Researcher: The target is a DUF4352 domain-containing protein from Streptomyces, and the binder is a nanobody.
Target sequence: MHVRTGIAAVAAVIGALTLTACDTGSTVVDKPKGNAAAEADSGKDATKETKEKSSAPEVAKVGDTLTLKGMEDGSRLDVTVVKVADPAKPADEFTEPDSGKRFVGVQFKLVNTGKAVYNDSPSNGARIADSEGQQFDSTIADITAGPSMSSSLTLKPGAKGLGWIVFEVPKASKIDTVQFTMDSGFADQTGEWKLR
Starting nanobody sequence: QVQLQESGGGLVQAGGSLRLSCAASGRTSNVYKYGWFRQAPGTEREFVAAIRVRSLDPYYADSVKGRFTISIDKAKNTVYLQMNSLKPEDTAVYYCAAKADLPYGKSVNYWGQGTQVTVSS

Here is the predicted structure of the unmutated complex.
Amino acid sequence: MHVRTGIAAVAAVIGALTLTACDTGSTVVDKPKGNAAAEADSGKDATKETKEKSSAPEVAKVGDTLTLKGMEDGSRLDVTVVKVADPAKPADEFTEPDSGKRFVGVQFKLVNTGKAVYNDSPSNGARIADSEGQQFDSTIADITAGPSMSSSLTLKPGAKGLGWIVFEVPKASKIDTVQFTMDSGFADQTGEWKLR
Amino acid sequence: QVQLQESGGGLVQAGGSLRLSCAASGRTSNVYKYGWFRQAPGTEREFVAAIRVRSLDPYYADSVKGRFTISIDKAKNTVYLQMNSLKPEDTAVYYCAAKADLPYGKSVNYWGQGTQVTVSS
């Protein structure tokens, strides 16, 4: 029971059995606020947790807000994809896209609607995808559309942040999906917005 | 399917250094990002550093930028956190995390058990 090794001794006993259920993987949140609240309230209908039977356009789009939980109890953001700039024009000659590539910018608004302080680098939790399913992580670049999201953001309960996150993608890629996950991408819920 | 085992924690005086290790085993081929988080008693778990597996781009919380360095030894499937110029405020349990891609745009997290770092004045 040494200080450095106490970690292993504590967890070994009971957690193993409960974690065998193993459905703690990510879930996609793509329903606007009204739908998310209804699901949280009703527990679980035998039907899937996510899908209203409407395969219609009830999924989040640019401008819609999704409520996402972080890793800790009380950690919660309302996340809005406010704007998309595609292509996005670089603001700096030293951070231009590579040959054959373009920048895509996504403006996020983050509102801490939880009880915990949110400390994160939000760009680590953002990804976009093309119509072929290829996913792209963010890149460090400034664009003319507006100020970049802080690389280290602290939001007390009630506070908000606004900023651009930039992606570098092949010129031929047709970007149709934006994703955001709290806690540098390590939270269990991933918000998803369709662009088309 | 991925197990993470941290080591390298301990007691160190302010201004000192420690190197944390996180050995990853199991089906690590779909892991695209590793990270370090920390939690002090009575506080929320907070982000410390992350690194993308493919590009090796590192990301840091402002509170540790310039003092901490994250890295990967791909041959050993081991992620490191080099912690220099340690302060009492760095005292916490440090957790390694891995994020892996799953089909259909989904993903899953794996967490280590944590290792204690204590910085005395």
């Amino acid at each position: 029971m040494h200080v450095r090794t106490g970690i292993a001794a504590v967890a070994a006993v009971i957690g193993a059995l409960t974690l065998t259920a193993c459905d703690t993987g990510s879930t996609v949140v793509d329903k606007p606020k009204g739908n998310a609240a209804a699901e949280a309230d009703s527990g679980k209908d035998a039907t899937k947790e996510t899908k209203e039977k409407s395969s219609a356009p009830e999924v989040a789009k640019v401008g819609d807000t999704l409520t996402l939980k972080g890793m800790e109890d009380g950690s919660r953001l309302d996340v809005t994809v406010v704007k998309v700039a595609d292509p996005a024009k670089p603001a700096d000659e030293f951070t231009e896209p590579d040959s054959g590539k373009r920048f895509v910018g996504v403006q996020f608004k983050l509102v801490n609607t939880g009880k915990a302080v949110y400390n994160d680098s939000p760009s680590n939790g953002a990804r976009i995808a093309d119509s072929e399913g290829q996913q792209f992580d963010s890149t460090i670049a400034d664009i003319t559309a507006g100020p970049s999201m802080s690389s280290s953001l602290t939001l007390k309960p009630g506070a908000k942040g606004l900023g651009w996150i930039v992606f570098e993608v092949p010129k031929a890629s047709k970007i149709d999906t934006v994703q955001f996950t709290m806690d540098s991408g390590f939270a269990d819920q991933t918000g998803e917005w369709k662009l088309r | 399917q991925v197990q993470l085992q941290e080591s390298g924690g301990g007691l160190v005086q302010a201004g000192g250094s420690l190197r944390l290790s996180c050995a990853a085993s199991g089906r690590t081929s779909n892991v695209y990002k590793y990270g370090w988080f920390r939690q002090a008693p009575g506080t929320e778990r907070e982000f410390v550093a992350a690194i993308r597996v493919r590009s090796l781009d590192p990301y840091y919380a402002d509170s540790v930028k310039g003092r901490f360095t994250i890295s990967i030894d791909k041959a050993k499937n081991t992620v490191y956190l080099q912690m220099n110029s340690l302060k009492p405020e760095d005292t916490a349990v440090y957790y390694c995390a891995a994020k892996a891609d799953l089909p259909y745009g989904k993903s899953v997290n794996y967490w280590g058990q944590g290792t204690q770092v204590t910085v005395s004045s």
All the structures and binding effects we discuss are computer predictions; none has been measured in a laboratory.

Researcher: Numbering each chain sequentially, the first round pairs R52H in CDR2 with N109W in CDR3. One swaps a long charged side chain for a smaller ring, the other a small polar one for a large aromatic. What happens?

Modeller: The pair is predicted to be harmful, so the template stays as it was. Neither position has a reliably placed contact before or after the change, so the model offers no structural reason and cannot divide the blame.

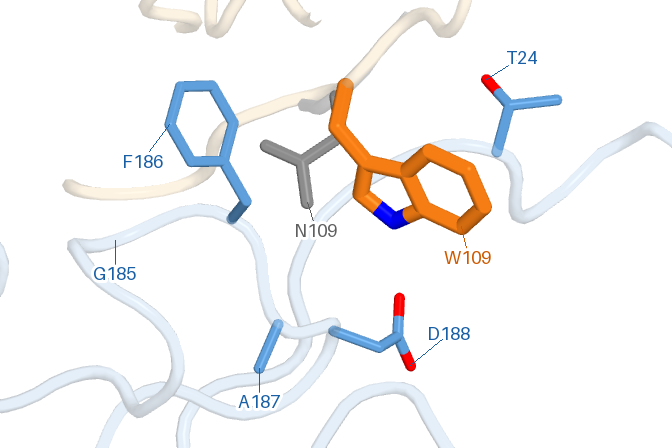
Close-up of N109W, with the old side chain gray, the new one orange and the target's residues, including Phe186 and Asp188, blue. These views use one predicted model apiece and draw its polar contacts as dashes; the text goes by what most predictions agree on, which may be fewer bonds.

Researcher: Next come Y32W in CDR1 and N109F in CDR3. Tyr32 becomes a bulkier aromatic, and Asn109 again becomes a ring.

Modeller: Predicted affinity falls, and neither substitution is kept. The placement is again too uncertain to interpret at both positions. Asn109 has now been replaced by two different aromatics in losing pairs, which is suggestive but isolates nothing.

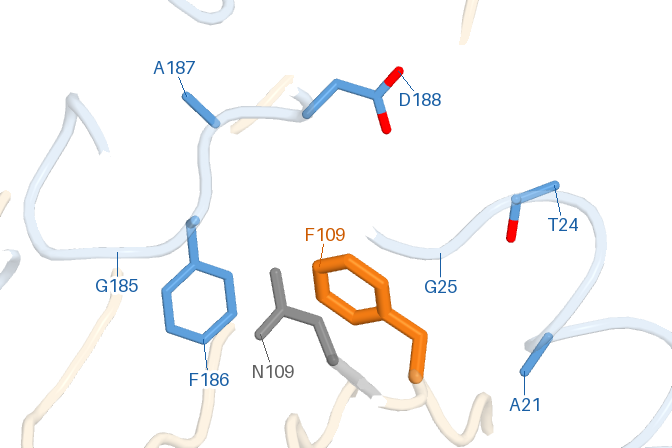
Close-up of N109F, with target residues Thr24, Gly185 and Phe186 among those drawn.

Researcher: This round returns to position 52 with R52F, alongside V108T in CDR3. Charge gives way to an aromatic ring at one site, and a non-polar side chain to a small polar one at the other.

Modeller: The double variant is expected to be a stronger binder, and both substitutions enter the template. Arg52 had no dependable placement, whereas Phe52 lies against the target's Asn124 and Asp137. Thr108 only grazes Asp23, Thr24 and Gly25. The new ring contact may help, but the two changes arrive together, so neither can claim the gain.

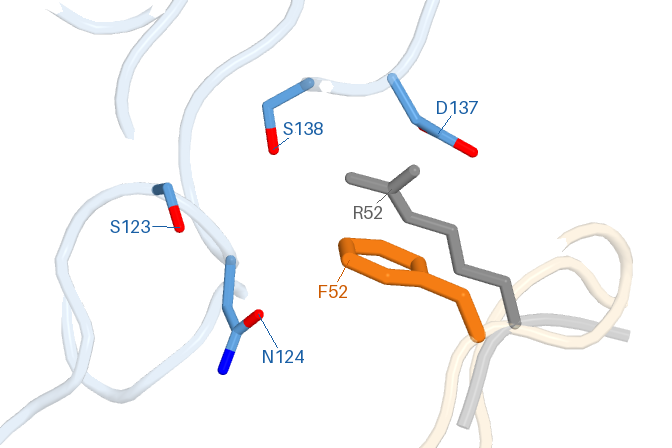
Close-up of R52F, with target residues Asn124 and Asp137 among those drawn.

Researcher: On that new template, Y32R puts a positive charge in CDR1, while Y59T trims a large ring in CDR2 to a small polar side chain.

Modeller: Predicted binding is improved, and both are carried forward. Tyr32 rested on the target's Arg127. Arg32 still does, despite the like charges, and adds a salt bridge to Asp137. Tyr59 touched Ser121 and Asn124; Thr59 keeps contact with Asn124 and hydrogen-bonds to it. The added charge pairing and hydrogen bond plausibly contribute, though their shares are unknown.

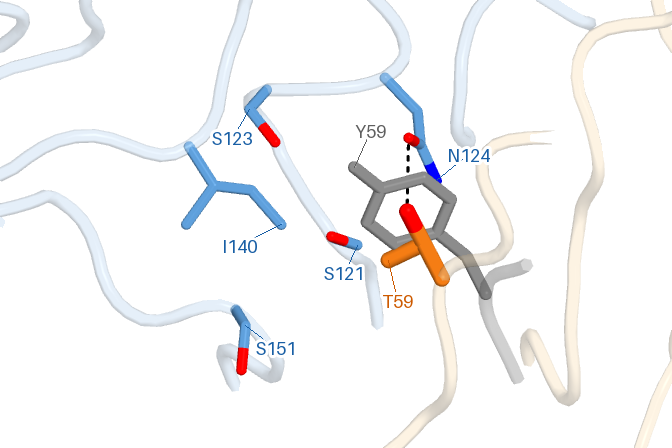
Close-up of Y59T, with target residues Ser121 and Asn124 among those drawn.

Researcher: Now two CDR3 positions: A98Y, from a tiny side chain to a large aromatic, and Y110F, which removes a hydroxyl.

Modeller: This pair is expected to be a weaker binder, so the template is unchanged. Residue 98 brushes the target's Phe186 both before and after, and residue 110 has no lasting contact in either case. The nanobody's placement shifts, but these contacts don't explain the loss.

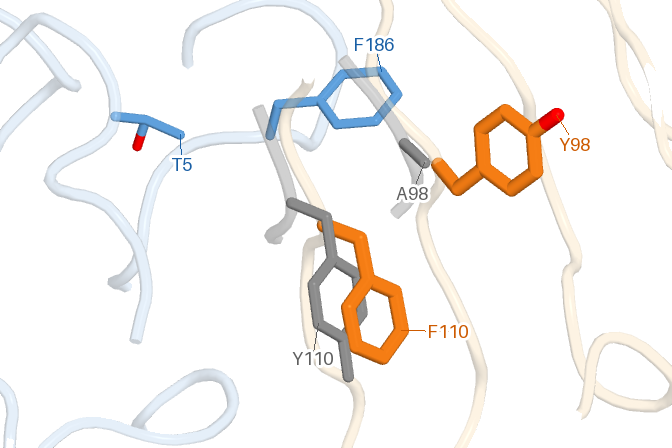
Close-up of A98Y and Y110F, with target residues Thr5 and Phe186 drawn.

Researcher: What about F52L with T108S? Leucine stays non-polar but loses the ring, and serine is threonine without its methyl group.

Modeller: Computed binding goes down, and the template keeps Phe52 and Thr108. Phe52 had been lying against the target's Asp137, and Thr108 lightly touching Gly25; neither replacement is placed with confidence. Losing the flat aromatic surface at 52 may matter, but the serine is a possible culprit too.

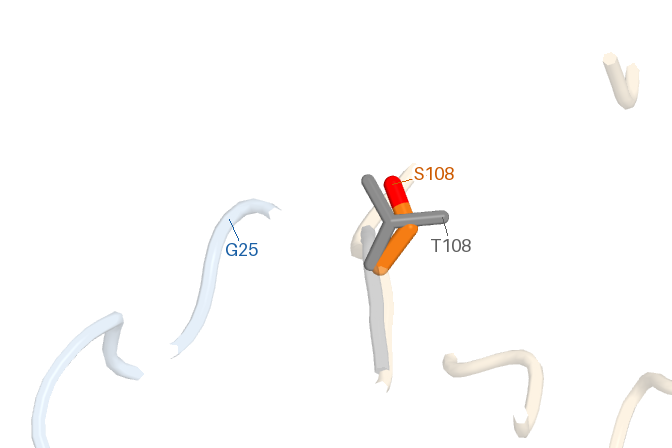
Close-up of T108S, the variant laid onto the earlier design's pose, with target residue Gly25 drawn.

Researcher: A single substitution this time: Y104G in CDR3, which removes a whole aromatic side chain.

Modeller: It is predicted to be harmful, and Tyr104 stays. Since residue 104 has no steady contact with the target either way, the cause isn't visible at the interface. Glycine is flexible, so a less well-held loop is one possibility.

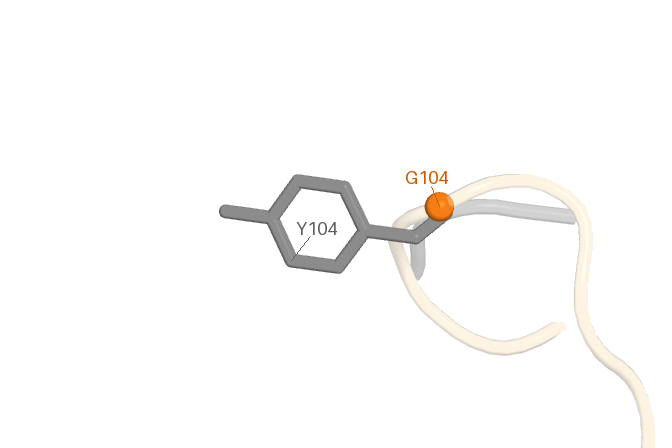
Close-up of Y104G, with no target residue near enough to be drawn.

Researcher: Then F52Y alone. The ring remains and gains only a hydroxyl.

Modeller: Predicted affinity falls sharply, and Phe52 is retained. The phenylalanine lay against the target's Asp137, while Tyr52 has no trustworthy placement. With nothing else altered, the loss belongs to this substitution. The added polar group may suit the site poorly, although the contacts alone don't show why the drop is so large.

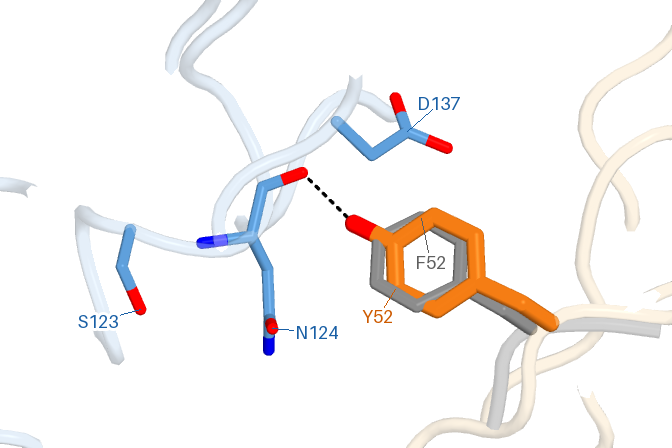
Close-up of F52Y, with target residues Asn124 and Asp137 among those drawn.

Researcher: Here F52Y is combined with R32D, which reverses the charge in CDR1.

Modeller: The combination is expected to be a much weaker binder, and the template stands. Arg32 had touched the target's Arg127 and formed a salt bridge with Asp137; Asp32 and Tyr52 are both poorly placed. An aspartate cannot replace that salt bridge and might repel Asp137. Still, F52Y is strongly unfavorable by itself, so the share due to R32D is unclear.

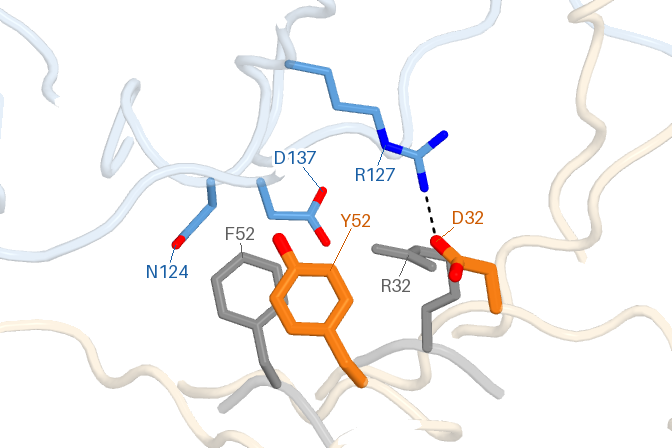
Close-up of R32D and F52Y, with target residues Asn124, Arg127 and Asp137 drawn.

Researcher: Back to CDR3 for A98G and S107E. The first removes a methyl group, and the second gives a small polar position a longer, negatively charged side chain.

Modeller: Predicted binding is greatly improved, and the template takes both. Ser107 had hydrogen-bonded to the target's Gly25 and Ser26. Glu107 gives those up for a salt bridge with Arg127, while residue 98 still only skims Phe186. The pose also moves: Phe52 regains contact with Asn124, Asp57 meets Ile140, and the backbone of Tyr60 hydrogen-bonds to Ser152. Opposite charges at 107 offer a likely reason, but A98G could contribute.

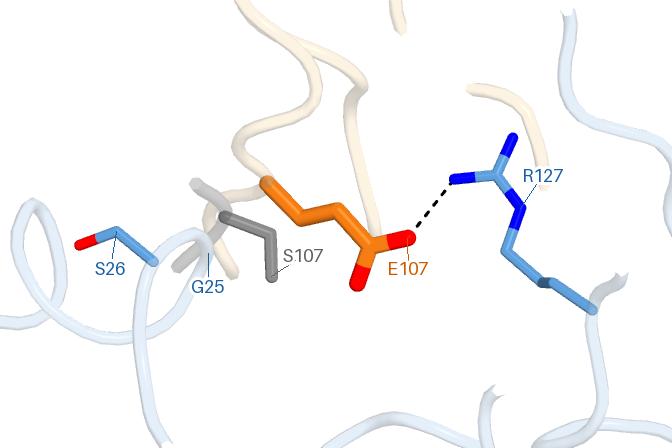
Close-up of S107E, with target residues Gly25, Ser26 and Arg127 drawn.

Researcher: Y104G is tried again on this newer template, now with P58A in CDR2, which replaces a rigid proline with a small alanine.

Modeller: The pair is predicted to be helpful, and both changes are adopted. Neither residue has a steady target contact before or after, but nearby Thr59 gains a hydrogen bond to the target's Ser121. Y104G was unfavorable alone on an earlier template. Either P58A outweighs it or its effect depends on the surrounding design; this round cannot say which.

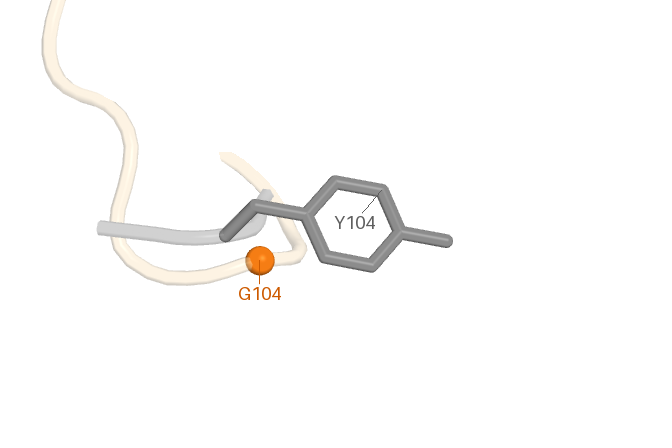
Close-up of Y104G on the newer template, with no target residue near enough to be drawn.

Researcher: Next is A50H in CDR2, by itself. A methyl group becomes a larger, polar aromatic ring.

Modeller: Computed binding goes up, and His50 joins the template. Ala50 just reached the target's Asn124, whereas His50 lies against it and hydrogen-bonds to it. Thr59 loses its bond to Ser121 in exchange. Because this is a lone substitution, the gain is its own, probably through the fuller contact with Asn124.

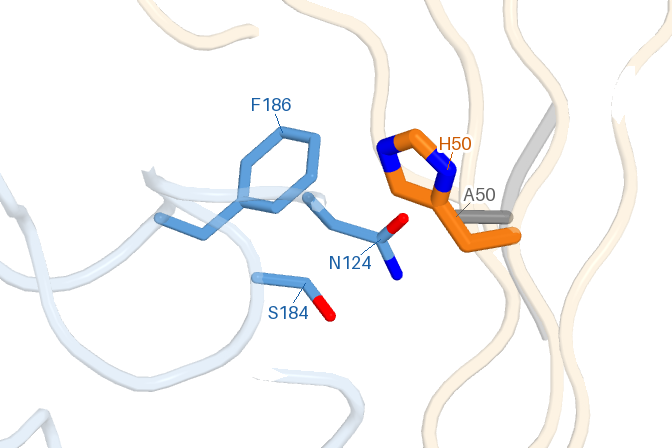
Close-up of A50H, with target residues Asn124, Ser184 and Phe186 drawn.

Researcher: And H50S, which keeps a polar group there but removes the ring?

Modeller: It is expected to be a much weaker binder, so His50 stays. Ser50 still hydrogen-bonds to the target's Asn124 but no longer lies against it. The pose shifts too: the backbone of Asp62 bonds to Ser152, and Lys65 switches its bond from Ser152 to Ser151. The hydrogen bond alone appears insufficient; the ring's bulk seems to count.

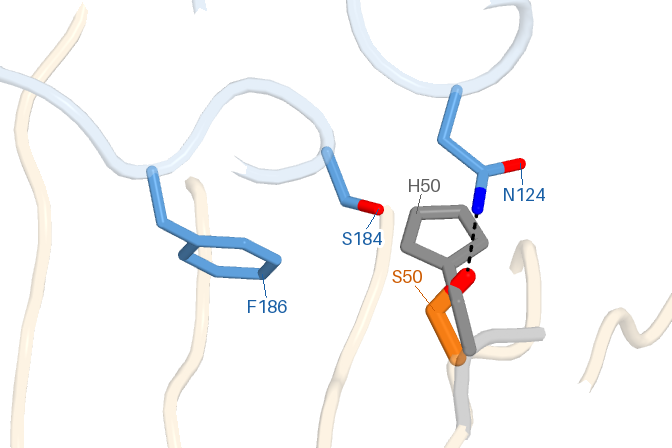
Close-up of H50S, with target residues Asn124, Ser184 and Phe186 drawn.

Researcher: This round joins R27N in CDR1, which removes a positive charge, to A100N in CDR3, which adds a polar group.

Modeller: Predicted binding is essentially unchanged, and neither is carried forward. Both positions lack steady target contacts before and after, which fits the flat result. Two framework contacts do disappear, Phe37 with the target's Asp183 and Phe47 with Ser184, without a clear predicted penalty.

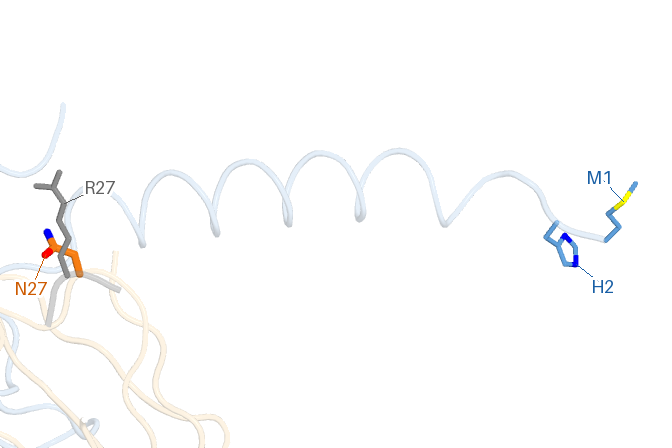
Close-up of R27N, with target residues Met1 and His2 drawn.

Researcher: Now T59S in CDR2, the loss of one methyl group, with E107L in CDR3, which swaps a negative charge for a non-polar side chain.

Modeller: Predicted affinity drops steeply, and the template is kept. Thr59 had touched the target's Ser121 and hydrogen-bonded to Asn124, and Glu107 had held its salt bridge with Arg127. Neither new side chain is confidently placed. Leucine cannot form that salt bridge, a likely part of the loss, but T59S is not separated from it.

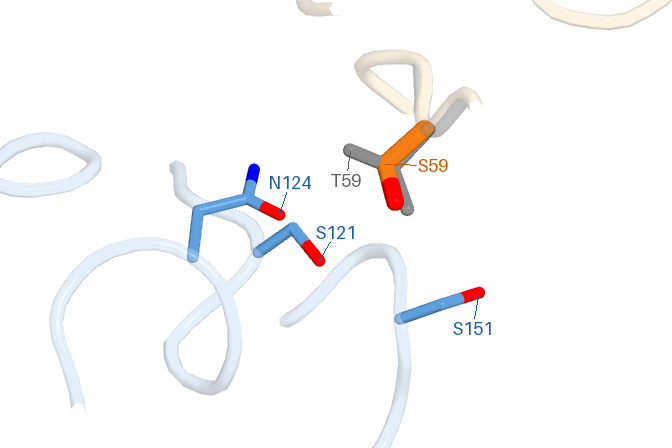
Close-up of T59S, the variant laid onto the earlier design's pose, with target residues Ser121 and Asn124 among those drawn.

Researcher: Position 52 again: F52K offers a positive charge near the target's acidic Asp137. Y110F accompanies it in CDR3.

Modeller: The pair is predicted to be strongly harmful and is not adopted. Lys52 stays against Asp137 and hydrogen-bonds to the backbone of Ser138, but Phe52's contact with Asn124 is gone. Binder residues Phe47, Asp57 and Thr59 also lose contacts with Asp120, Ile140 and Ser121, respectively. New hydrogen bonds from Asp62 to Ser152 and from Asn109 to the backbone of Ala187 evidently don't compensate. The lost aromatic surface may be to blame, though Y110F is also present.

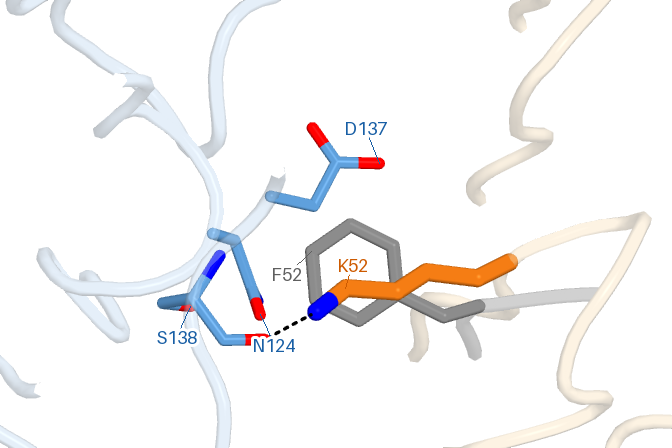
Close-up of F52K, with target residues Asn124, Asp137 and Ser138 drawn.

Researcher: What if arginine supplies the charge, as F52R, while T59Y restores the starting tyrosine at 59?

Modeller: This version is expected to be a far weaker binder, and the template remains. Like lysine, Arg52 touches the target's Asp137 and hydrogen-bonds to the backbone of Ser138, but misses Asn124. Tyr59 only skims Asn124, losing threonine's hydrogen bond and its contact with Ser121. The pose shifts, and contacts from Phe47 and Asp57 vanish as well. Charge at 52 again seems a poor exchange for the ring, with T59Y's part unresolved.

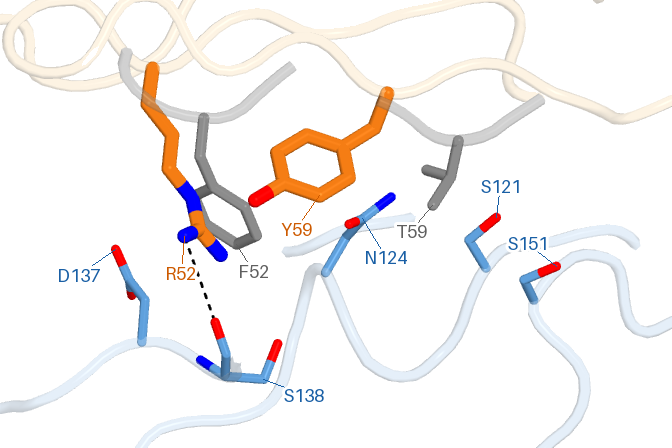
Close-up of F52R and T59Y, with target residues Ser121, Asn124 and Asp137 among those drawn.

Researcher: F52G removes the side chain at 52 entirely, while A100F adds a large aromatic in CDR3. How does that pair fare?

Modeller: Computed binding goes down by a wide margin, and neither is kept. Phe52's contacts with the target's Asn124 and Asp137 have no counterpart, since glycine has no side chain to offer. Phe100 isn't reliably placed either, so its contribution is unknown.

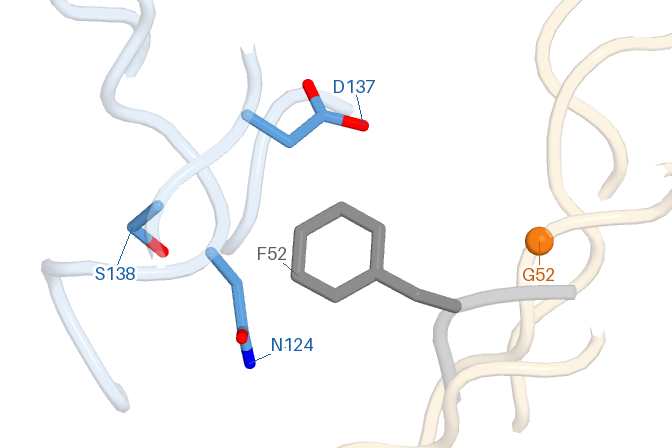
Close-up of F52G, with target residues Asn124, Asp137 and Ser138 drawn.

Researcher: So which design is the overall best?

Modeller: The template that gained A50H. It carries Y32R, A50H, R52F, P58A, Y59T, A98G, Y104G, S107E and V108T, and is predicted to bind far more strongly than the start, through a confidently modelled interface.
Final nanobody sequence: QVQLQESGGGLVQAGGSLRLSCAASGRTSNVRKYGWFRQAPGTEREFVAHIFVRSLDATYADSVKGRFTISIDKAKNTVYLQMNSLKPEDTAVYYCAGKADLPGGKETNYWGQGTQVTVSS

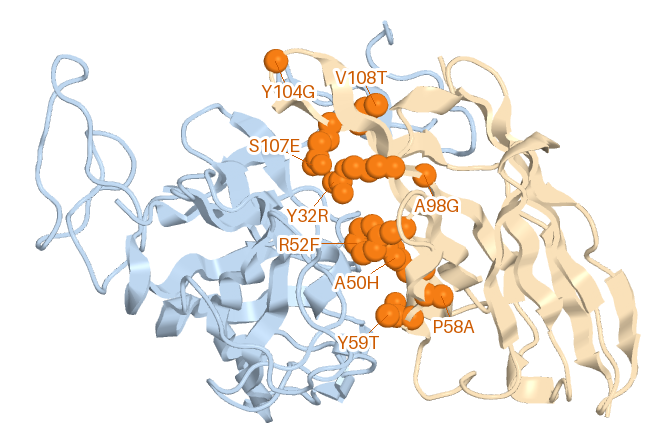
The whole final complex, with the target pale blue, the nanobody pale orange and the side chains that differ from the start shown as orange spheres.

Researcher: What does this target want from a binder?

Modeller: The predictions favor a plain aromatic at 52, against the target's Asn124 and Asp137. Tyrosine alone is strongly unfavorable there, and leucine, lysine, arginine and glycine all appear in losing pairs. They also favor histidine at 50, where both the ring and its hydrogen bond to Asn124 seem useful; serine keeps the bond yet fares much worse.

Charge should match the target locally. Arg32 pairs with Asp137, Asp101 and Glu107 with Arg127, and framework Arg45 with Glu72. Avoiding charge reversal at 32 or a non-polar residue at 107 is sensible, though both were tested only in pairs. At 59, small, hydrogen-bonding threonine is favored over tyrosine or serine, with the same doubt.

Around the target's Phe186, the model uses Phe37, Lys33, Lys99, Asn109 and Trp111. Asn109 also hydrogen-bonds to that residue's backbone, so replacing it with a large aromatic looks risky. Finally, residues without target contacts still deserve care: Y104G is unfavorable alone but part of a favorable pair later, so its value may depend on the rest of the design.